The target is a PadR-type transcription regulator from Actinomycetes, annotated by its N-terminal PadR domain. The site spans helices, nearby loops and a stretch of strand, and consists of a hydrophobic patch bordered by arginines.

Target sequence: MTRAAFFVLTALADQPRHGYGILRETEELSGGEVQLRVGTLYGVLDRLTADGLIVLDREEVQQGRLRRYYRLTDDGVAALDAEAERMAAGAGAAKRRIAEGRRVRPAAEGPAGLEPPTAPGLAGGYA

Starting binder, a 63-residue minibinder with three helices: SEVEEQIEKLKKYYKENGIEELPSEDMKEIKEVAKKGSGSESEKAALKLIDYLFQFVNDMIDQ

Here is the predicted structure of the unmutated complex.
Amino acid sequence: MTRAAFFVLTALADQPRHGYGILRETEELSGGEVQLRVGTLYGVLDRLTADGLIVLDREEVQQGRLRRYYRLTDDGVAALDAEAERMAAGAGAAKRRIAEGRRVRPAAEGPAGLEPPTAPGLAGGYA
Amino acid sequence: SEVEEQIEKLKKYYKENGIEELPSEDMKEIKEVAKKGSGSESEKAALKLIDYLFQFVNDMIDQ
Repeated sequence: MTRAAFFVLTALADQPRHGYGILRETEELSGGEVQLRVGTLYGVLDRLTADGLIVLDREEVQQGRLRRYYRLTDDGVAALDAEAERMAAGAGAAKRRIAEGRRVRPAAEGPAGLEPPTAPGLAGGYA
Repeated sequence: SEVEEQIEKLKKYYKENGIEELPSEDMKEIKEVAKKGSGSESEKAALKLIDYLFQFVNDMIDQ
């Protein structure tokens, strides 16, 4: 599952949303790290629809403007839940390894501001 | 061309709805996709991106 797909599914986990709402929620959920172009967003939605993980929830016409809302299917919920569980296990393993390293070799009695950077392995660990 | 006509319609639609910020990276992509080839495949791909931007602006208007 790509990082974009993960955050799109997460954005839909609490309620149906239209494309603009999904894009904004994906950005917020990822702390600004996933900023999708419109074309990329709809490409992801098309793929998730084709995979049976999302469906059109409803269409509304408001002041002559068509809006499409998407929701997770049961398969989409299951896929998101499984991915989230796998990520939590990996995050736990990383935190345990960091704590073990601090006991054996306290690397930083110094600056507390040297928190681990965003690890590339987390982005690559499940794609 | 049809792509150029639809781009102008899209810009007008954004402006008419008070949306000053066009998604500049998507607009650039439309032009790049249209330039890649002279065939109907590149034209269809560009028109599909334009249609996504029409859908997207409809969502934005109430936000």

The binder's third helix lays Phe56 among target Gly19, Tyr20, Leu23, Val38 and Tyr42. Its second helix presents acidic residues to target Arg37, and its tail runs past target Arg65, Arg67 and His18. Nothing here was measured: all structures and effects are computed predictions. Each step makes one or more swaps in the template, the best design up to that point.

The run opens with N58K, and predicted affinity decreases sharply. Binder Asn58, late in the third helix, rests against target Arg65 while its backbone hydrogen-bonds to target Arg67. With lysine, the binder can no longer be placed reliably. A long, positive side chain probably sits badly beside those arginines, and the starting design remains the template.

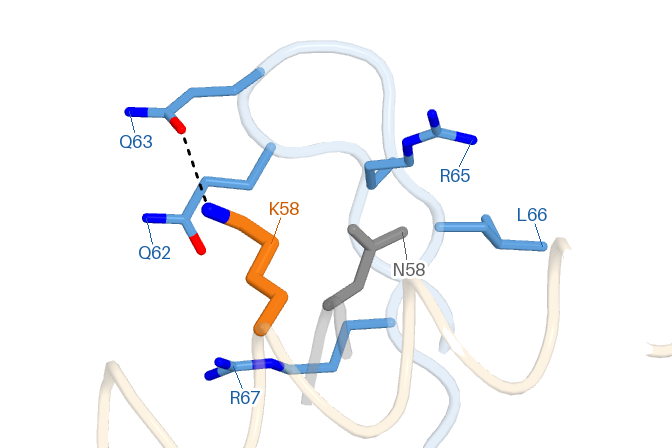
N58K, with the old side chain in gray, the new one in orange, and target residues including Arg65, Leu66 and Arg67 in blue. Here and below, any dashes link polar atoms that lie close in one sampled model; only those that persist from model to model count as bonds in the text.

Together, I19M, P23L and M60A outperform the template in silico and are kept. Neither second-helix position, 19 or 23, holds a lasting target contact, while Ala60 touches target Tyr20 as methionine did. The second helix changes its grip: binder Glu25 and Asp26 give up contacts around target Arg37 and Val38, while binder Glu29 engages target Arg37 and Gly39, and binder Glu32 pairs with the same arginine. Removing a proline may regularize the helix, but no swap is isolated.

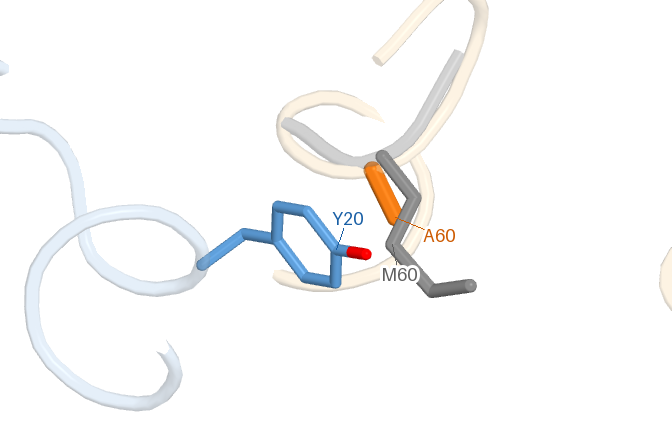
M60A beside target Tyr20.

With L53E, predicted affinity is lower, so leucine stays. This third-helix position leans on target Val38 before and after, but a carboxylate is presumably a poor partner for a valine. Binder Glu29 also loses its hydrogen bond to target Gly39, and binder Glu32 its salt bridge to target Arg37, although binder Asp26 now reaches the valine.

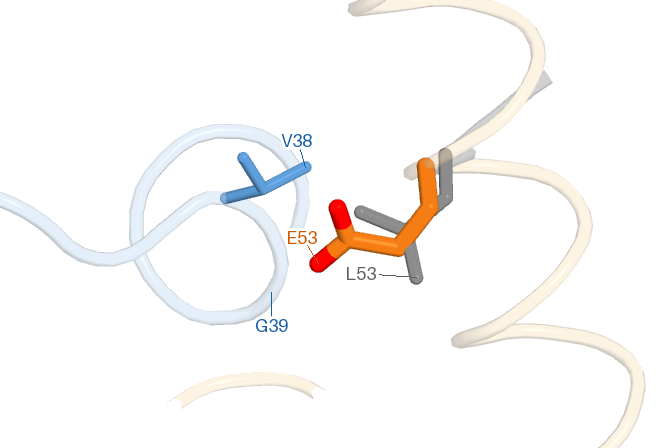
L53E with target Val38 and Gly39.

The pair L53K and D62L is far inferior by the score and is dropped. Binder Leu53 covers target Val38, whereas Asp62 in the tail only grazes target Gln63. The variant gives no trustworthy complex to inspect. Charge at position 53 is a plausible culprit, given the glutamate result, but losing an acid near an arginine-rich surface could contribute.

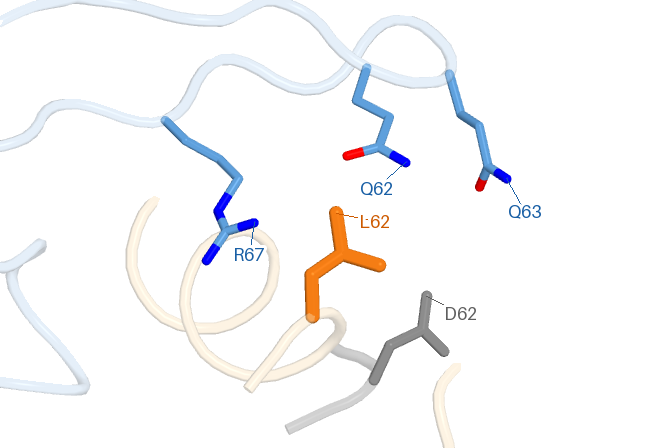
D62L near target Gln62, Gln63 and Arg67.

Next come E29S and I61L, and predicted affinity is much lower. In the template, which stands, Glu29 lies against target Arg37 and hydrogen-bonds to the backbone of target Gly39. Binder Ile61 meets target Arg65 and makes a backbone hydrogen bond to target Arg67. The variant's position is uncertain. Serine may be too short, or leucine the wrong shape for the tail.

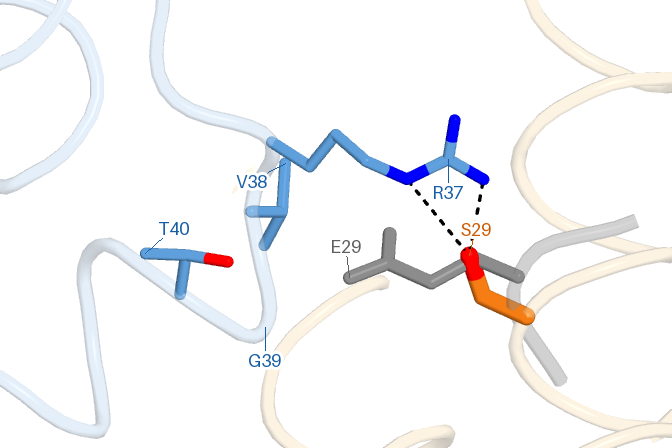
E29S alongside target Arg37, Val38, Gly39 and Thr40.

Combining E29W, Y52V and Q63S gives a design that underperforms badly in silico and is set aside. Besides changing Glu29, it removes binder Tyr52, which lies on target Tyr42 and hydrogen-bonds to target Asp46, and shortens the terminal residue that touches target His18 and Tyr20. No dependable binding mode emerges, and with such widely separated changes the blame cannot be assigned.

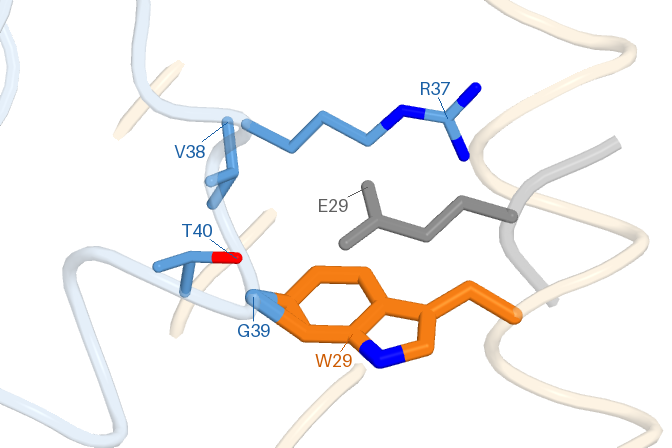
E29W with target residues Arg37 through Thr40.

N58Y makes predicted affinity decrease steeply, and asparagine is retained. Its contacts with target Arg65 and Arg67 cannot be compared with those of tyrosine, because the complex is no longer well defined. Since neutral tyrosine fares as poorly as lysine, charge is unlikely to be the whole explanation. Room beside the target strand may be limited.

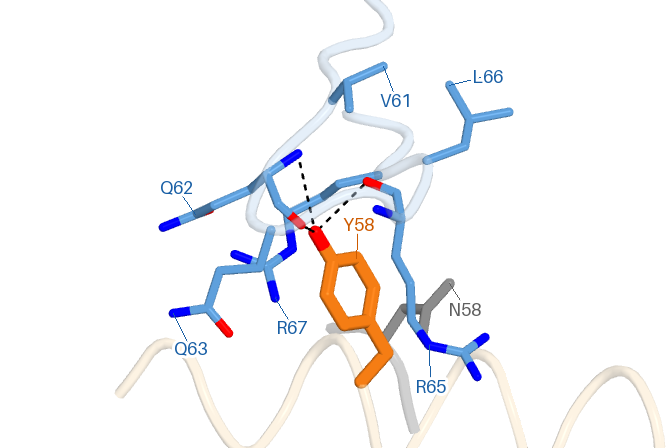
N58Y among target residues including Gln63, Arg65, Leu66 and Arg67.

The swap D59N is far inferior by the score and is rejected. Binder Asp59, near the end of the third helix, nestles against target His18 and Tyr20 and hydrogen-bonds to the backbone of target Gly19 and Tyr20. These begin a helix, where exposed amide groups welcome a negative charge. Asparagine is nearly the same size yet leaves the binder without a convincing placement, which suggests that the carboxylate itself matters.

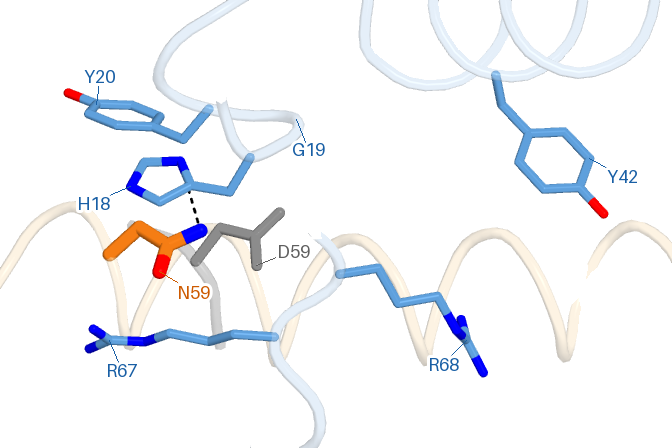
D59N with target residues including His18, Gly19, Tyr20 and Tyr42.

With L22M, predicted affinity increases, and the variant becomes the template. Neither side chain at this second-helix position consistently reaches the target. The only interface change is that binder Phe56 loses touch with target Leu41 and Tyr42, so the contacts do not explain the gain.

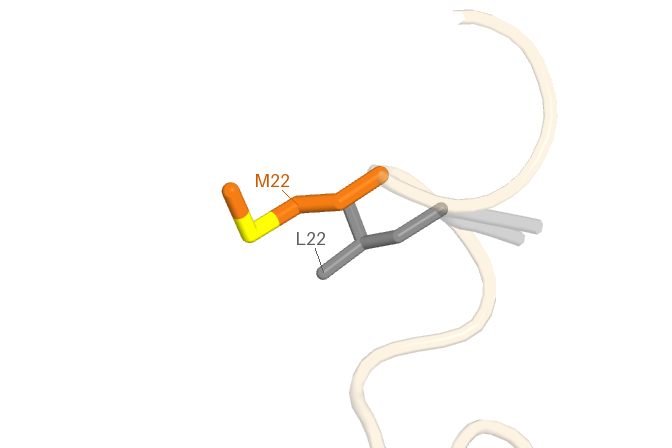
L22M, with no target residue close enough to draw.

K28E with F54Y leaves predicted affinity about the same, and neither is adopted. Binder position 28 merely brushes target Arg37 whichever charge it carries. In the third helix, Phe54 touches target Arg65 and tyrosine does not maintain that contact. Both positions look peripheral, unless their effects cancel.

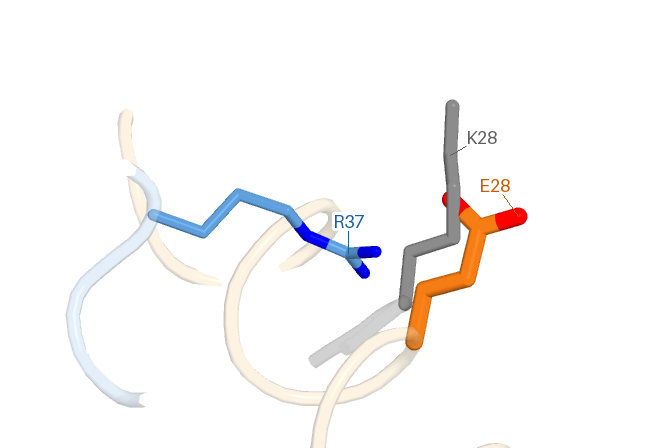
K28E near target Arg37.

The step pairing Y14A and G37N is superior by the score, and both swaps go forward. These binder positions, in the first helix and a loop, make no persistent target contact before or after. Elsewhere, binder Leu23 settles on target Val38, binder Asp26 bonds to the backbone of target Gly39, and binder Gln55 leans on target Arg68, while binder Glu29 and Glu32 surrender the contacts they gained earlier. The benefit may come from an indirect shift in how the helices sit.

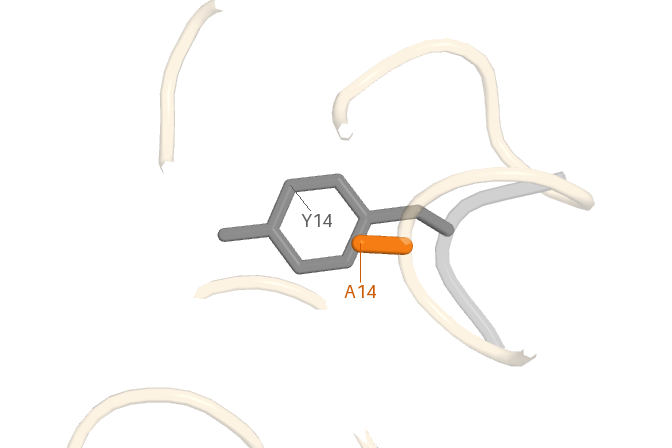
Y14A, with no target residue near enough to show.

After E41K, predicted affinity is essentially unchanged, so the template keeps glutamate. The position lies early in the third helix and engages the target with neither side chain, which probably explains why reversing its charge matters so little.

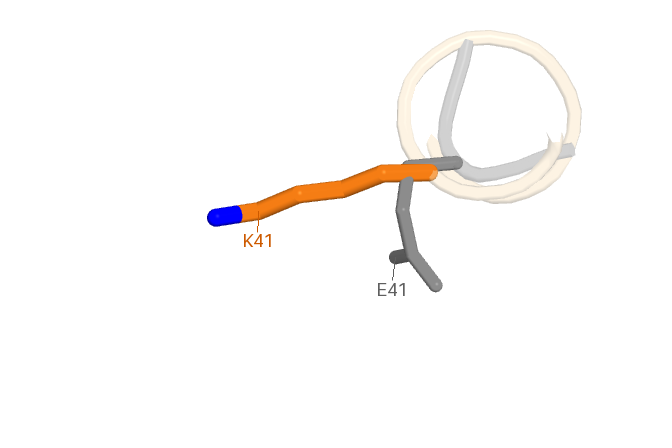
E41K, with no target residue within drawing range.

E25D and I61L together underperform in silico and are discarded. Either acid at binder position 25 only skims target Arg37. Leu61 still contacts target Arg65, but the backbone hydrogen bond that Ile61 makes to target Arg67 is gone. Both designs containing I61L have lost ground, hinting that beta-branched isoleucine helps set the tail's conformation, though neither tests the swap alone.

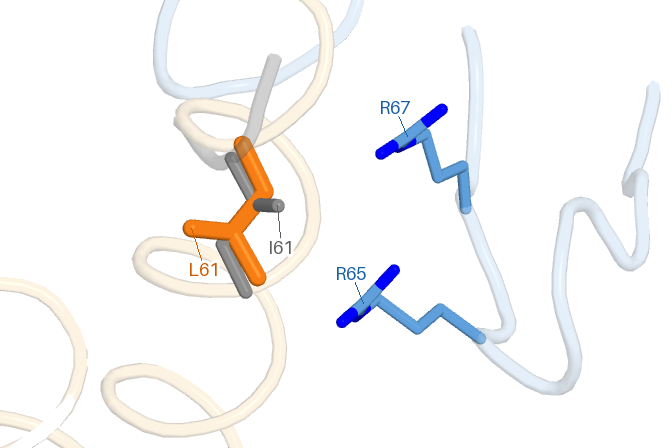
I61L beside target Arg65 and Arg67.

For L49K plus Q63Y, predicted affinity is higher, and the template takes both. Position 49 in the third helix has no stable target partner as leucine or lysine. At the binder's terminus, tyrosine keeps glutamine's contacts with target His18 and Tyr20 and extends to target Gly21 and Arg24. The ring's broader coverage is an attractive explanation, but an indirect contribution from Lys49 is also possible.

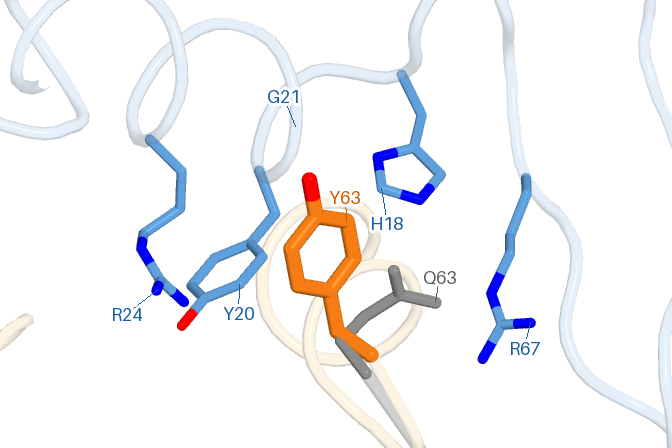
Q63Y with target His18, Tyr20, Gly21, Arg24 and Arg67.

E25Y and K48G come out roughly level by the score, and the template is unchanged. Tyr25 makes fuller contact with target Arg37 than glutamate did, and binder Asp26 picks up target Val38, while glycine removes the salt bridge from binder Lys48 to target Asp46. Gain and loss may offset each other, or both may be small.

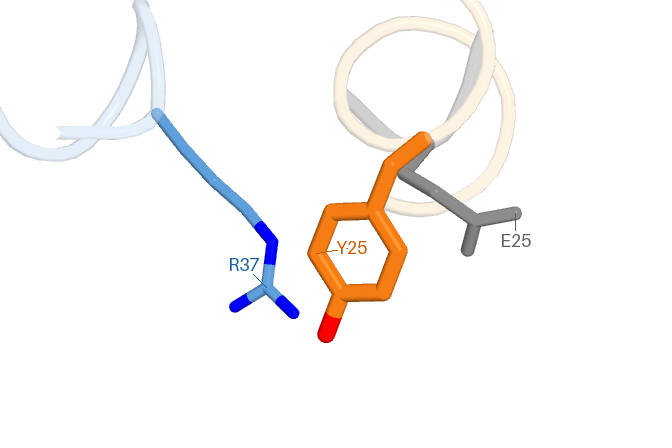
E25Y next to target Arg37.

When D51S, F56L and Y63Q are made together, predicted affinity decreases greatly, and none is kept. Serine forfeits the salt bridge from binder Asp51 to target Arg68. Leu56 remains in the hydrophobic patch but misses target Gly19 and Leu41, both of which Phe56 reaches in this template, and binder Gln63 retains only target Tyr20. Binder Asn58 also loses a hydrogen bond to the backbone of target Leu66. New second-helix contacts with target Tyr20 and Val38 apparently cannot make up for this widespread loosening.

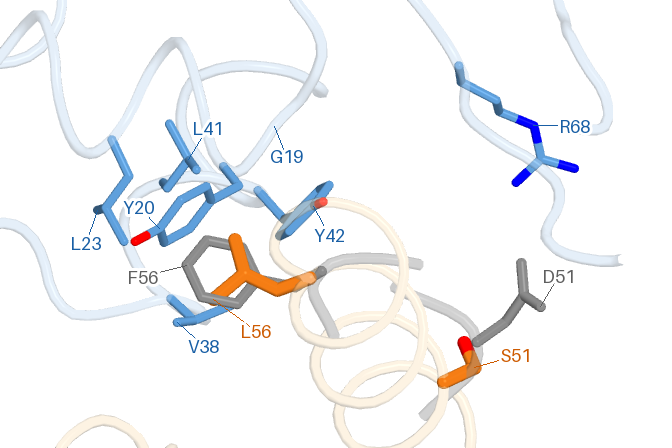
F56L and D51S with target Gly19, Tyr20, Leu23, Val38, Leu41, Tyr42 and Arg68.

N58D with Y63Q performs about as well as the template in silico and does not replace it. Asp58 preserves the contacts with target Arg65 and Arg67, though not the bond to target Leu66, and binder Asp62 gains a salt bridge to target Arg65. The terminal glutamine again touches only target Tyr20. Position 58 thus seems to tolerate a small acid. Either that compensates for losing the tyrosine, or the ring matters less than its contacts suggest.

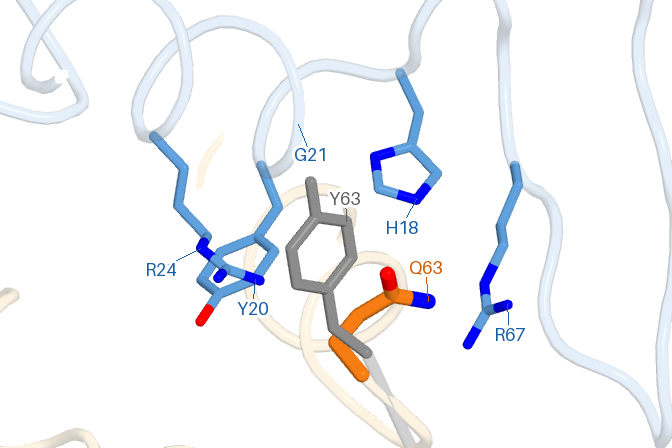
Y63Q with target His18, Tyr20, Gly21, Arg24 and Arg67.

With D26T and L53V, predicted affinity is far lower, and the template holds. Binder Asp26 forms a salt bridge with target Arg37 and a hydrogen bond to the backbone of target Gly39, and threonine makes neither. Valine at binder position 53 hardly reaches target Val38, and the bond from binder Asn58 to target Leu66 disappears too. Both swaps withdraw contacts from the same target segment, so either could be responsible.

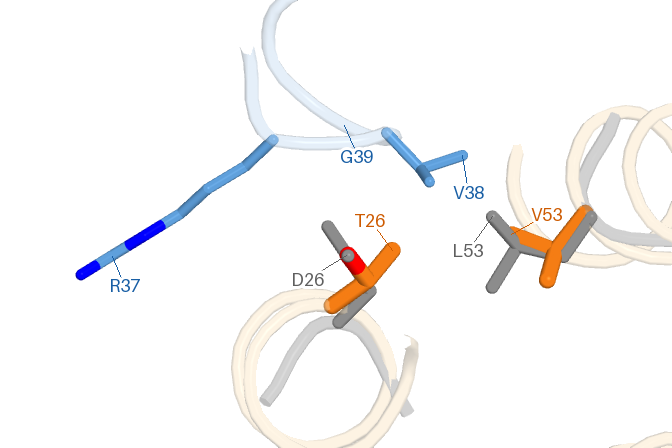
D26T and L53V facing target Arg37, Val38 and Gly39.

The best design overall is the template established by L49K and Q63Y, which also carries Y14A, I19M, L22M, P23L, G37N and M60A. Its predicted affinity is much higher than that of the starting binder, and its interface is modelled with confidence.

Final sequence: SEVEEQIEKLKKYAKENGMEEMLSEDMKEIKEVAKKNSGSESEKAALKKIDYLFQFVNDAIDY

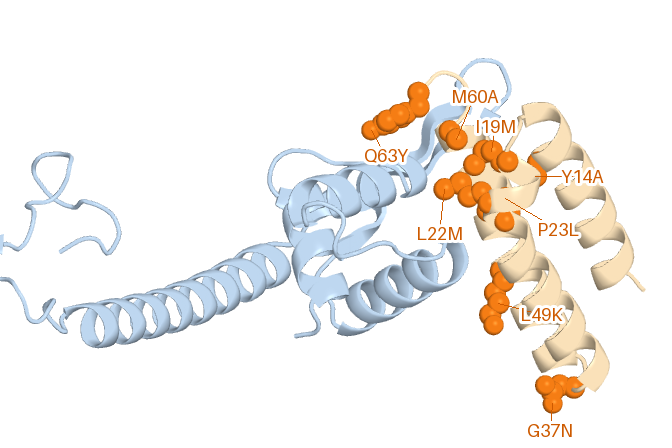
The final complex, with the target in pale blue, the binder in pale orange, and side chains that differ from the start as orange spheres.

For this target, the predictions favor a hydrophobic center flanked by well-placed acids. The clearest preferences are for aspartate at binder position 59, capping the target helix at Gly19 and Tyr20, for leucine at 53 against target Val38, and for a compact asparagine or aspartate at 58 beside target Arg65. Combined swaps give less direct support to binder Phe56 in the central patch, Ile61 along the target strand, and binder Asp26 and Glu29 near target Arg37. The same holds for binder Asp51 opposite target Arg68 and binder Tyr52 over target Tyr42 and Asp46.

A terminal tyrosine widens the interface but appears replaceable, and positions outside the interface, such as binder Met22, can raise predicted affinity too. What the predictions disfavor is neutralizing binder Asp59, putting a long or bulky residue at 58, introducing charge at 53 and, more tentatively, trimming the side chains that reach the hydrophobic patch and its arginine rim.